The target is a bacterial 4Fe-4S ferredoxin-type domain-containing protein, and the binder is an antibody Fv, numbered sequentially along each chain. Every structure and outcome here is computed, and none has been confirmed by experiment.

Target sequence: MAEIRIDKDKCKGCFLCIQFCPLNCLEASQDLNKRGNQYAKKREGKKCAGCGNCYLVCPDVCIELYE

Starting design: VH: QVQLVQSGSELKKPGASVKVSCKASEYTSTDLIMNWVKQAPGQGFEWMGWIFTRAGKTTYAQGFTGRFVFSLDTSVSTAYLQISSLKAEDTATYYCANVTENGLDYWGQGTTVTVSS VL: DVVMTQTPPSLPVNPGEPASISCRSSQSLLQSYGITFLHWYLQKPGQSPQLLIYKVSNRASGVPDRFSGSGSGTDFTLKISWVEAEDVGVYFCSQSLGGLATFGGGTKLEIK

Structure prediction before any mutation:
Amino acid sequence: MAEIRIDKDKCKGCFLCIQFCPLNCLEASQDLNKRGNQYAKKREGKKCAGCGNCYLVCPDVCIELYE
Amino acid sequence: QVQLVQSGSELKKPGASVKVSCKASEYTSTDLIMNWVKQAPGQGFEWMGWIFTRAGKTTYAQGFTGRFVFSLDTSVSTAYLQISSLKAEDTATYYCANVTENGLDYWGQGTTVTVSS
Amino acid sequence: DVVMTQTPPSLPVNPGEPASISCRSSQSLLQSYGITFLHWYLQKPGQSPQLLIYKVSNRASGVPDRFSGSGSGTDFTLKISWVEAEDVGVYFCSQSLGGLATFGGGTKLEIK
Repeated sequence: MAEIRIDKDKCKGCFLCIQFCPLNCLEASQDLNKRGNQYAKKREGKKCAGCGNCYLVCPDVCIELYE
Repeated sequence: QVQLVQSGSELKKPGASVKVSCKASEYTSTDLIMNWVKQAPGQGFEWMGWIFTRAGKTTYAQGFTGRFVFSLDTSVSTAYLQISSLKAEDTATYYCANVTENGLDYWGQGTTVTVSS
Repeated sequence: DVVMTQTPPSLPVNPGEPASISCRSSQSLLQSYGITFLHWYLQKPGQSPQLLIYKVSNRASGVPDRFSGSGSGTDFTLKISWVEAEDVGVYFCSQSLGGLATFGGGTKLEIK
């Protein structure tokens, strides 16, 4: 339903967005971004309901939601 | 570095209301994920929910979706818990706690609300 | 809701002895790539809780290395390699999957 876009290179790897996603739509990456951190990414096969928690909790403002 | 200072303990009668405050000491910061937690006397913890201080979005735990209201005054970095129609079972210590990537790592000192019949 | 079951409810120990506290969840807390939002807290007498261990095994700032956490899935353990008098209080596990926290019932650690 909703599209999650994550700017991986802004992410510091705190993973609050993963913790606060009620539908488990996000996961930690296996590789590192340009900052040297694991970053949050969309899980394959999971559908976002657009609740906005991930956007709101991200201290680095790296997440956008589109419907 | 974040300190959470709660309002003083209160003695209330059944049917009254109470408003507990939780002031964050970090200057001008409004980007807290403020949780409220209930601890009845001699009991463990019940998570009541959270409020995102940046946007005022709330989530309430099951059992806390009625008489319990979280709110903010961002101009003074203060979160509030209001409990209406107080019952004896509301007698408890109420904590505000901020969550970070490290879990609930900053807790207020607690506010004890006593509802006497 | 995820139910957290803690054992034992009371744990008397002599100073210098090890202690072990178990926490079990009603459903798996395993997230992709090994992230598990399972935390441990200590509430000393008359005080508010303090964070001890976050994400299963990470010690919070200032927590001595005699405290350790382990576990996966549904079964988690807090260990104290040797108990000191200042360790008395009630220990709680907590999970926060999906931003919906629940707590274990607590373990009261007492000297002797």

The Fv sits across two helical stretches of the target. Heavy Ile33, Trp50 and Phe52 surround target Phe20, while CDR-H2 also meets target Asn53, Leu56 and Val57. The light chain's CDR-L3 hydrogen-bonds to target Gln19, and its CDR-L1 reaches from Phe15 and Ile18 to the strand at Glu27 and Ala28. Each variant is compared with the parent sequence, the best design so far.

Would swapping the parent sequence for the light I35L/F37N variant improve binding?

Prediction: Yes, an improvement, and both changes carry forward. In CDR-L1, Ile35 lies against target Phe15 and Ala28, whereas Leu35 meets Ile18. The smaller, polar Asn37 keeps Phe37's contact with target Gln19 but leaves Ile18. Light Gln31 gains hydrogen bonds to the target's Ile18 backbone and Arg43, although heavy Val99 eases off Phe20. The pair may let CDR-L1 settle more closely.

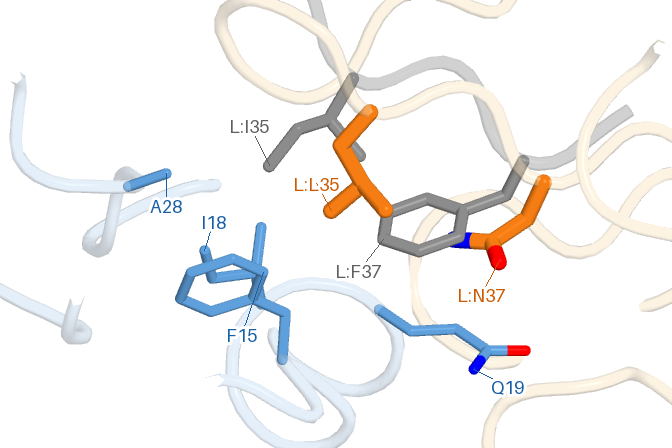
Light I35L/F37N near target Phe15, Ile18, Gln19 and Ala28, with old side chains gray, new ones orange and target residues blue. In every panel, a dashed line is a polar contact in that particular model; the text follows the consensus of the predictions, so the two can differ.

Relative to the parent sequence, is light G99L a tighter or a looser binder?

Prediction: Looser. Gly99 in CDR-L3 makes a backbone-to-backbone hydrogen bond with target Gln19. Leucine trades it for packing on Phe20, while light Gln31 loses its new bonds and light Asn37 leaves Gln19. A bulky side chain here probably displaces its neighbours.

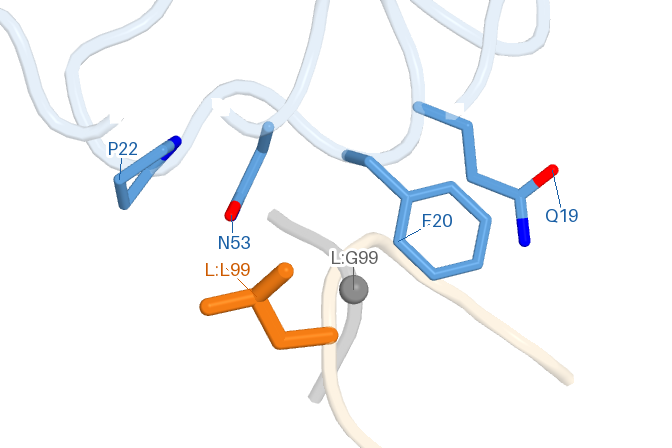
Light G99L beside target Gln19, Phe20 and Pro22.

Would heavy E101D with light Y33F be a gain or a loss for binding?

Prediction: A large loss. In the parent, Glu101 of CDR-H3 rests on target Cys14 and Leu16, and light Tyr33 only grazes Ala28. Aspartate shortens the first side chain and phenylalanine removes a hydroxyl from the second. The variant cannot be placed reliably on the target, so the cause stays open.

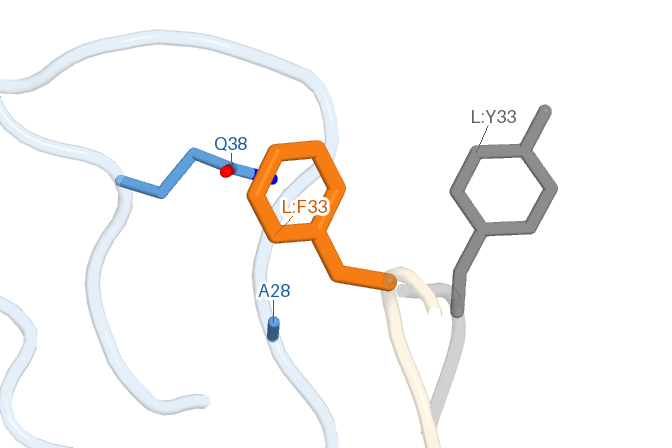
Light Y33F near target Ala28 and Gln38.

Is heavy T100S with light L35F good or bad for binding?

Prediction: Bad. Heavy position 100 skims target Leu16 and Gln19 as either residue. Light Phe35 packs on target Phe15 instead of Ile18, and heavy Trp50 gains contact with Asn53. However, light Gln31 loses its bonds to Ile18 and Arg43, and light Ser32 its bond to the Ala28 backbone. The larger ring may unseat CDR-L1.

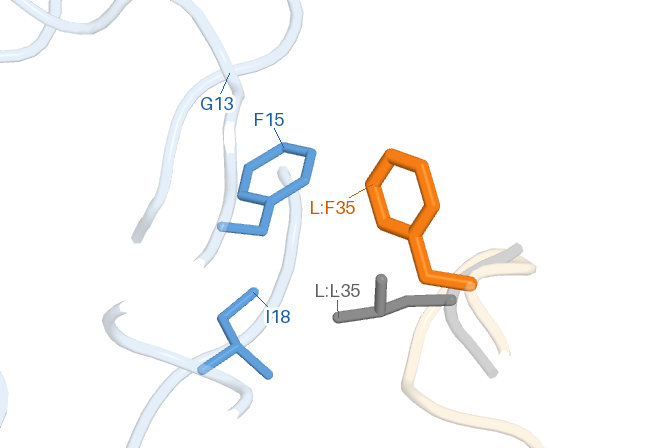
Light L35F near target Phe15 and Ile18.

What is the call on light G98N: keep, cut or indifferent?

Prediction: Indifferent; binding is about flat, and the parent stays. This CDR-L3 asparagine preserves glycine's backbone bond with target Gln19, adds a hydrogen bond to the Cys21 backbone and leans on Pro22. Light Ser96 stops packing on Gln19, which may offset those additions.

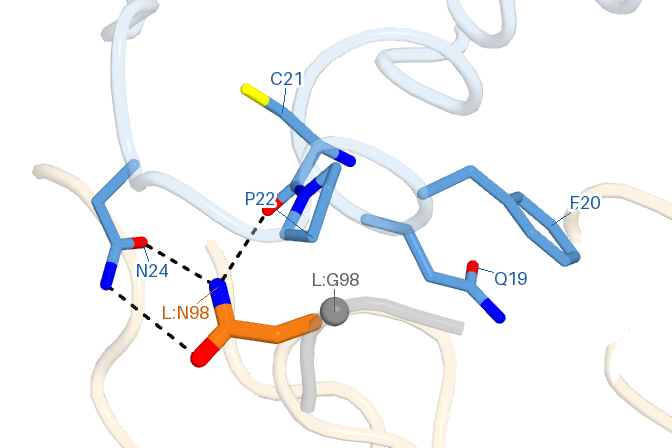
Light G98N beside target Gln19, Cys21 and Pro22.

How does heavy T100V with light L35V/G98N affect the bound state?

Prediction: It is destabilised. Heavy Val100 brushes only target Leu16, and the shorter light Val35 loses Ile18. Light Asn98 bonds to target Asn24 but gives up the Gln19 backbone. Light Tyr33 moves onto Phe15 and Ile18, while light Gln31 loses Ile18 and Arg43 and heavy Phe52 leaves Phe20. Valine may be too short at light 35, though no change is isolated.

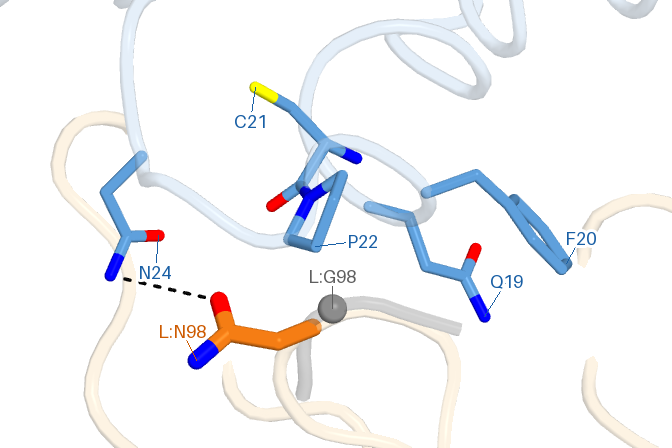
Light G98N near target Gln19, Pro22 and Asn24.

Would replacing the parent sequence with heavy F52L/K57I improve binding?

Prediction: No, a setback. In CDR-H2, Phe52 covers target Phe20, Asn53, Leu56 and Val57, while Leu52 here retains only Leu56. Ile57 also rests on Leu56 but cannot reproduce lysine's hydrogen bonds to Asn53 and the Cys51 backbone. Losing that polar anchor plausibly loosens the loop.

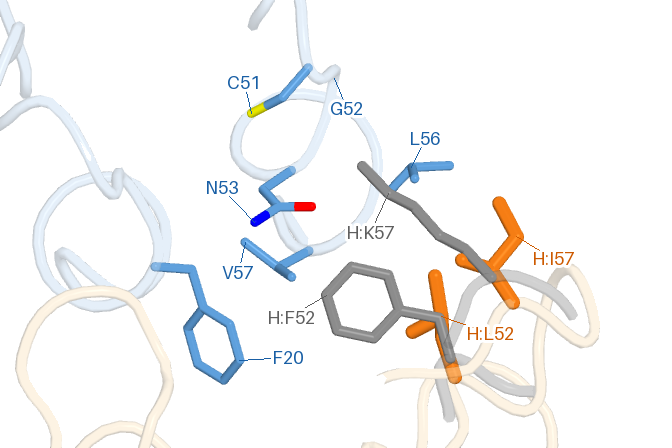
Heavy F52L/K57I near target Phe20, Cys51, Asn53, Leu56 and Val57.

Does light Q31I/G99P bind more tightly or more loosely than the parent sequence?

Prediction: Far more loosely, with no dependable bound arrangement. In the parent, light Gln31 hydrogen-bonds to the backbone of target Ile18 and Gln19, which an isoleucine side chain cannot do. Proline stiffens the loop where light Gly99 meets Gln19 and removes a backbone NH. Either could be responsible.

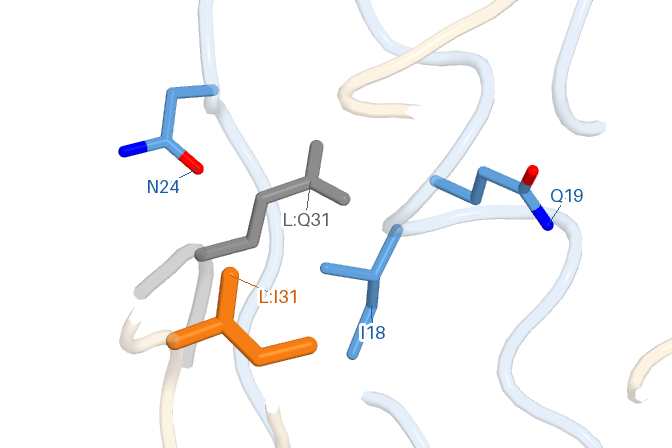
Light Q31I laid onto the parent's pose, near target Ile18, Gln19 and Asn24.

Would heavy F52Q/E101K with light L97Q bring a gain or a loss?

Prediction: A large loss. Heavy Gln52 puts a polar amide where phenylalanine covered target Phe20, Leu56 and Val57. Heavy Lys101 reverses the charge beside Cys14 and Leu16, and light Gln97 replaces a leucine that scarcely reaches Gln19. No credible complex emerges, so the changes cannot be weighed separately.

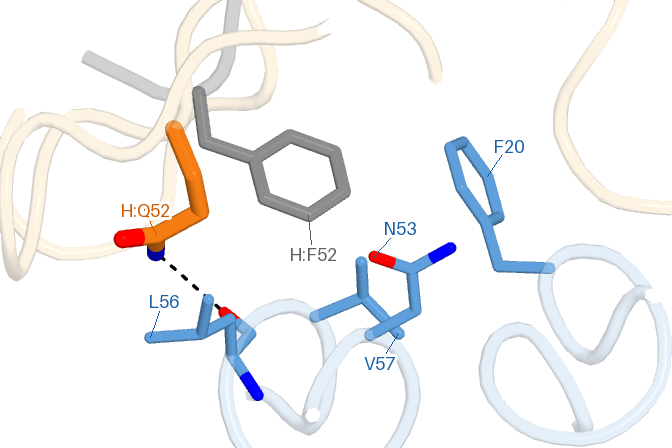
Heavy F52Q near target Phe20, Asn53, Leu56 and Val57.

Is light L35V/G99R good or bad for binding?

Prediction: Bad. Val35 again has no lasting contact, and light Tyr33 shifts onto target Phe15 and Ile18. Arg99 lies across Phe20 and Pro22 but lacks glycine's backbone bond with Gln19. Light Gln31 loses Ile18 and Arg43, and light Ser32 leaves Glu27. The new packing apparently cannot repay these losses.

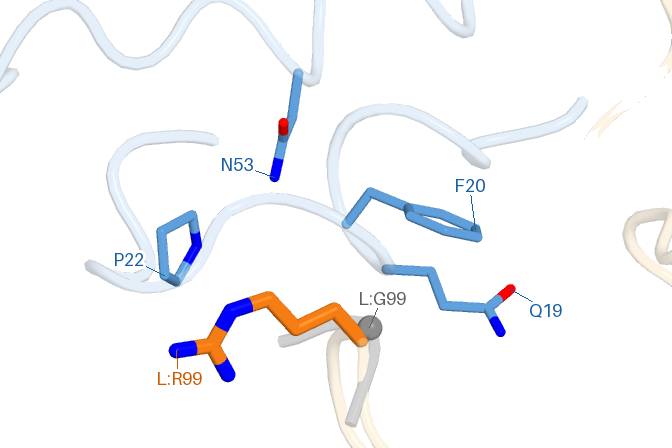
Light G99R beside target Gln19, Phe20 and Pro22.

Keep, cut or indifferent: heavy F52Y with light S96G/G99S?

Prediction: Cut; binding worsens greatly, and the variant finds no convincing position. Heavy Tyr52 brings a hydroxyl to the largely nonpolar patch around target Leu56 and Val57. Light Gly96 removes the serine that hydrogen-bonds to Gln19, and Ser99 adds a side chain next to that same residue. Both halves of the interface may suffer.

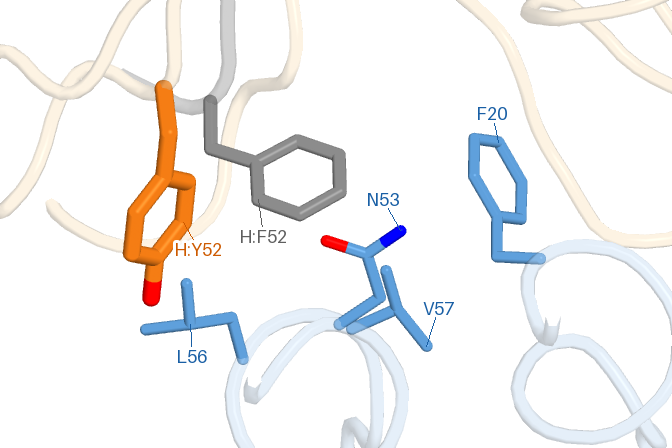
Heavy F52Y laid onto the parent's pose, near target Phe20, Leu56 and Val57.

What does heavy V99T do to the bound state?

Prediction: It stabilises it, and the change joins the parent sequence. Val99 in CDR-H3 hardly reaches target Phe20, whereas the similarly shaped threonine packs against it. No new hydrogen bond to the target appears, so the benefit probably comes from a closer fit to the ring.

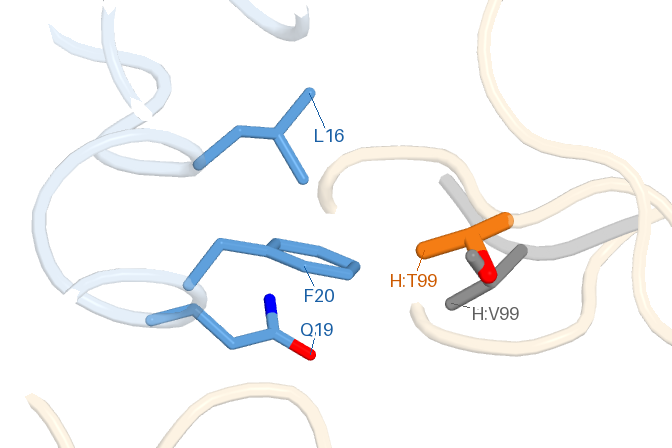
Heavy V99T near target Leu16, Gln19 and Phe20.

Would heavy F52L with light G98N improve on the parent sequence?

Prediction: Yes, an improvement, and both carry forward. Heavy Leu52 gives up target Phe20 but keeps Asn53, Leu56 and Val57, this time with Lys57 in place. Light Asn98 retains the Gln19 backbone bond, packs on Pro22 and hydrogen-bonds to Asn24 and the Cys21 backbone. Light Gln31 also bonds to Asn24. Both changes appeared earlier without benefit, so their value seems to depend on context.

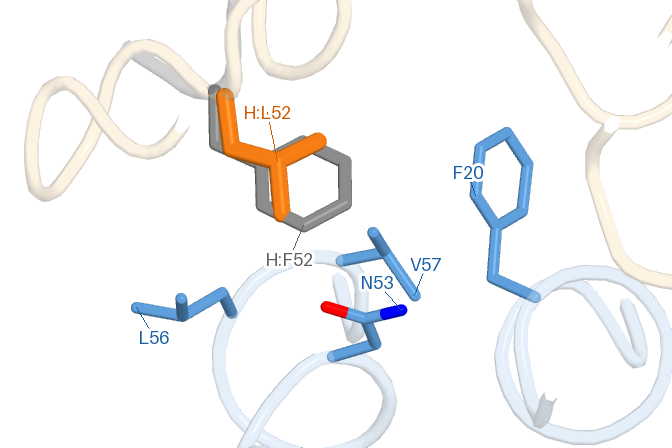
Heavy F52L near target Phe20, Asn53, Leu56 and Val57.

Is heavy L52Y with light L97S a tighter or a looser binder than the parent sequence?

Prediction: Much looser. Heavy Tyr52 packs on target Leu56 and bonds to its backbone, but abandons Asn53 and Val57. Heavy Arg54 loses Leu56 and the Cys58 backbone, and heavy Leu32 leaves Pro59. Heavy Trp50 and light Ser96 gain some packing, while light 97 stays marginal. Tyrosine may push the heavy loops out of place, although the serine could contribute.

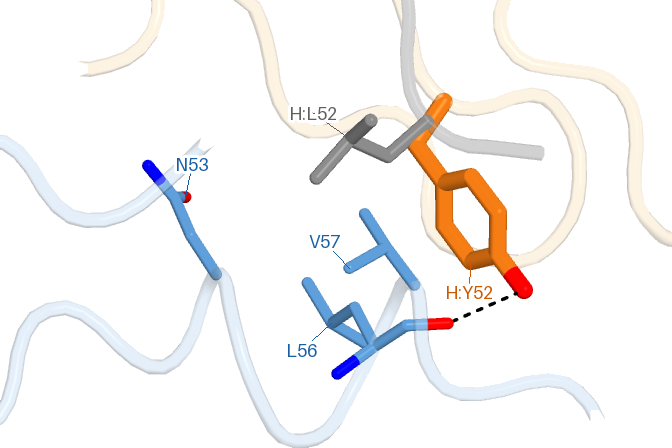
Heavy L52Y near target Asn53, Leu56 and Val57.

Would heavy D31V/N102R with light Y33V be a gain or a loss?

Prediction: A gain, and all three changes carry forward. Heavy positions 31 in CDR-H1 and 102 in CDR-H3 make no consistent target contact before or after. Light Val33, like the tyrosine, only grazes target Ala28. The contacts do not explain this result.

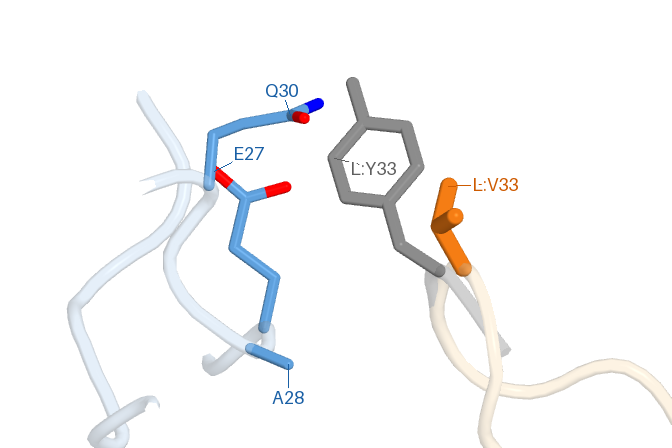
Light Y33V near target Glu27, Ala28 and Gln30.

Good or bad for binding: light G99R?

Prediction: Bad. Arginine keeps the backbone bond with target Gln19 this time and adds packing on Phe20 and Pro22. Yet light Asn98 loses its bonds to the Gln19 and Cys21 backbones, and light Gln31 loses Asn24. As with leucine, bulk here appears to cost the neighbouring hydrogen bonds.

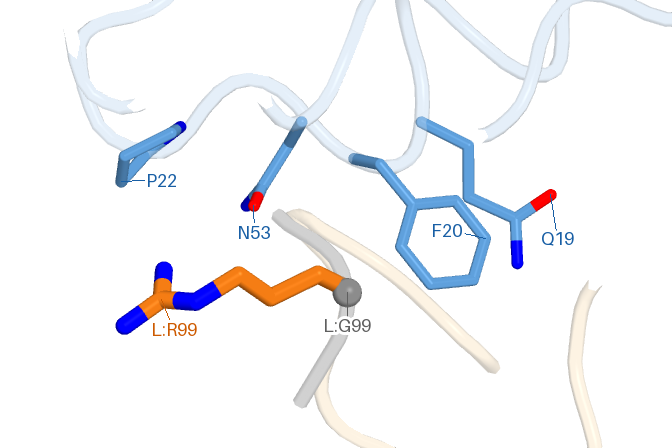
Light G99R near target Gln19, Phe20 and Pro22.

What is the call on light Q31T: keep, cut or indifferent?

Prediction: Cut; binding worsens greatly. Gln31 packs on target Ile18 and Gln19, hydrogen-bonds to their backbones and to Asn24, and meets Arg43 through its own backbone. Threonine holds none of these. Light Leu35 loses Phe15 and Ile18, and light Ser32 loses Ala28, despite new contacts from light Val33 and Ser96. Glutamine's reach and amide probably anchor the whole loop.

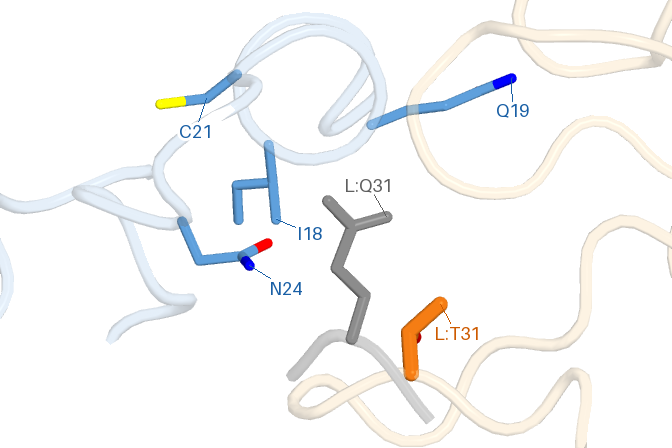
Light Q31T near target Ile18, Gln19 and Asn24.

The best design overall carries heavy D31V/F52L/V99T/N102R and light Y33V/I35L/F37N/G98N. It is predicted to bind far better than the start, with a confidently modelled interface.

Final design: VH: QVQLVQSGSELKKPGASVKVSCKASEYTSTVLIMNWVKQAPGQGFEWMGWILTRAGKTTYAQGFTGRFVFSLDTSVSTAYLQISSLKAEDTATYYCANTTERGLDYWGQGTTVTVSS VL: DVVMTQTPPSLPVNPGEPASISCRSSQSLLQSVGLTNLHWYLQKPGQSPQLLIYKVSNRASGVPDRFSGSGSGTDFTLKISWVEAEDVGVYFCSQSLNGLATFGGGTKLEIK

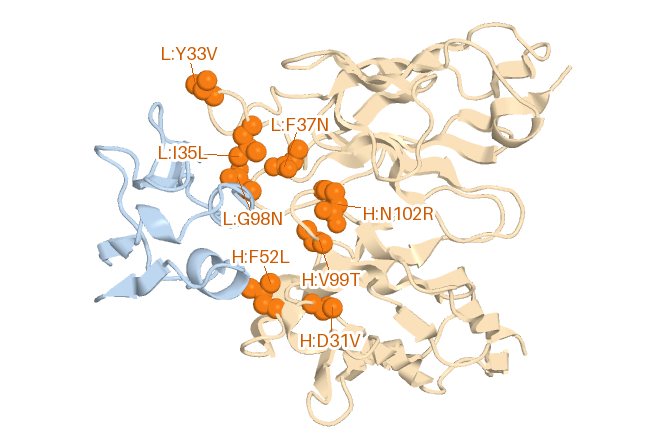
The final complex, with the target pale blue, the binder pale orange and side chains that differ from the start as orange spheres.

The predictions favor a hydrogen-bond network around target Ile18, Gln19 and Asn24. The light chain supplies it through a long amide at 31, serine at 96, asparagine at 98 and glycine at 99. Leucine at light 35, introduced together with asparagine at 37, covers the adjoining Phe15 and Ile18.

On the heavy side, they favor close packing on target Phe20 from Ile33, Trp50 and Thr99. Position 52 suits a nonpolar side chain against target Leu56 and Val57, with leucine in the best design. Beside it, Arg54 and Lys57 offer long hydrogen-bond donors to the target backbone and Asn53.

The clearest things to avoid are shortening light Gln31 and adding bulk at light 99. Valine or phenylalanine at light 35, tyrosine or glutamine at heavy 52, and replacements of heavy Lys57, Thr100 or Glu101 also fare poorly, though only in combinations. Against this target, extra packing is rarely predicted to help when it displaces existing hydrogen bonds.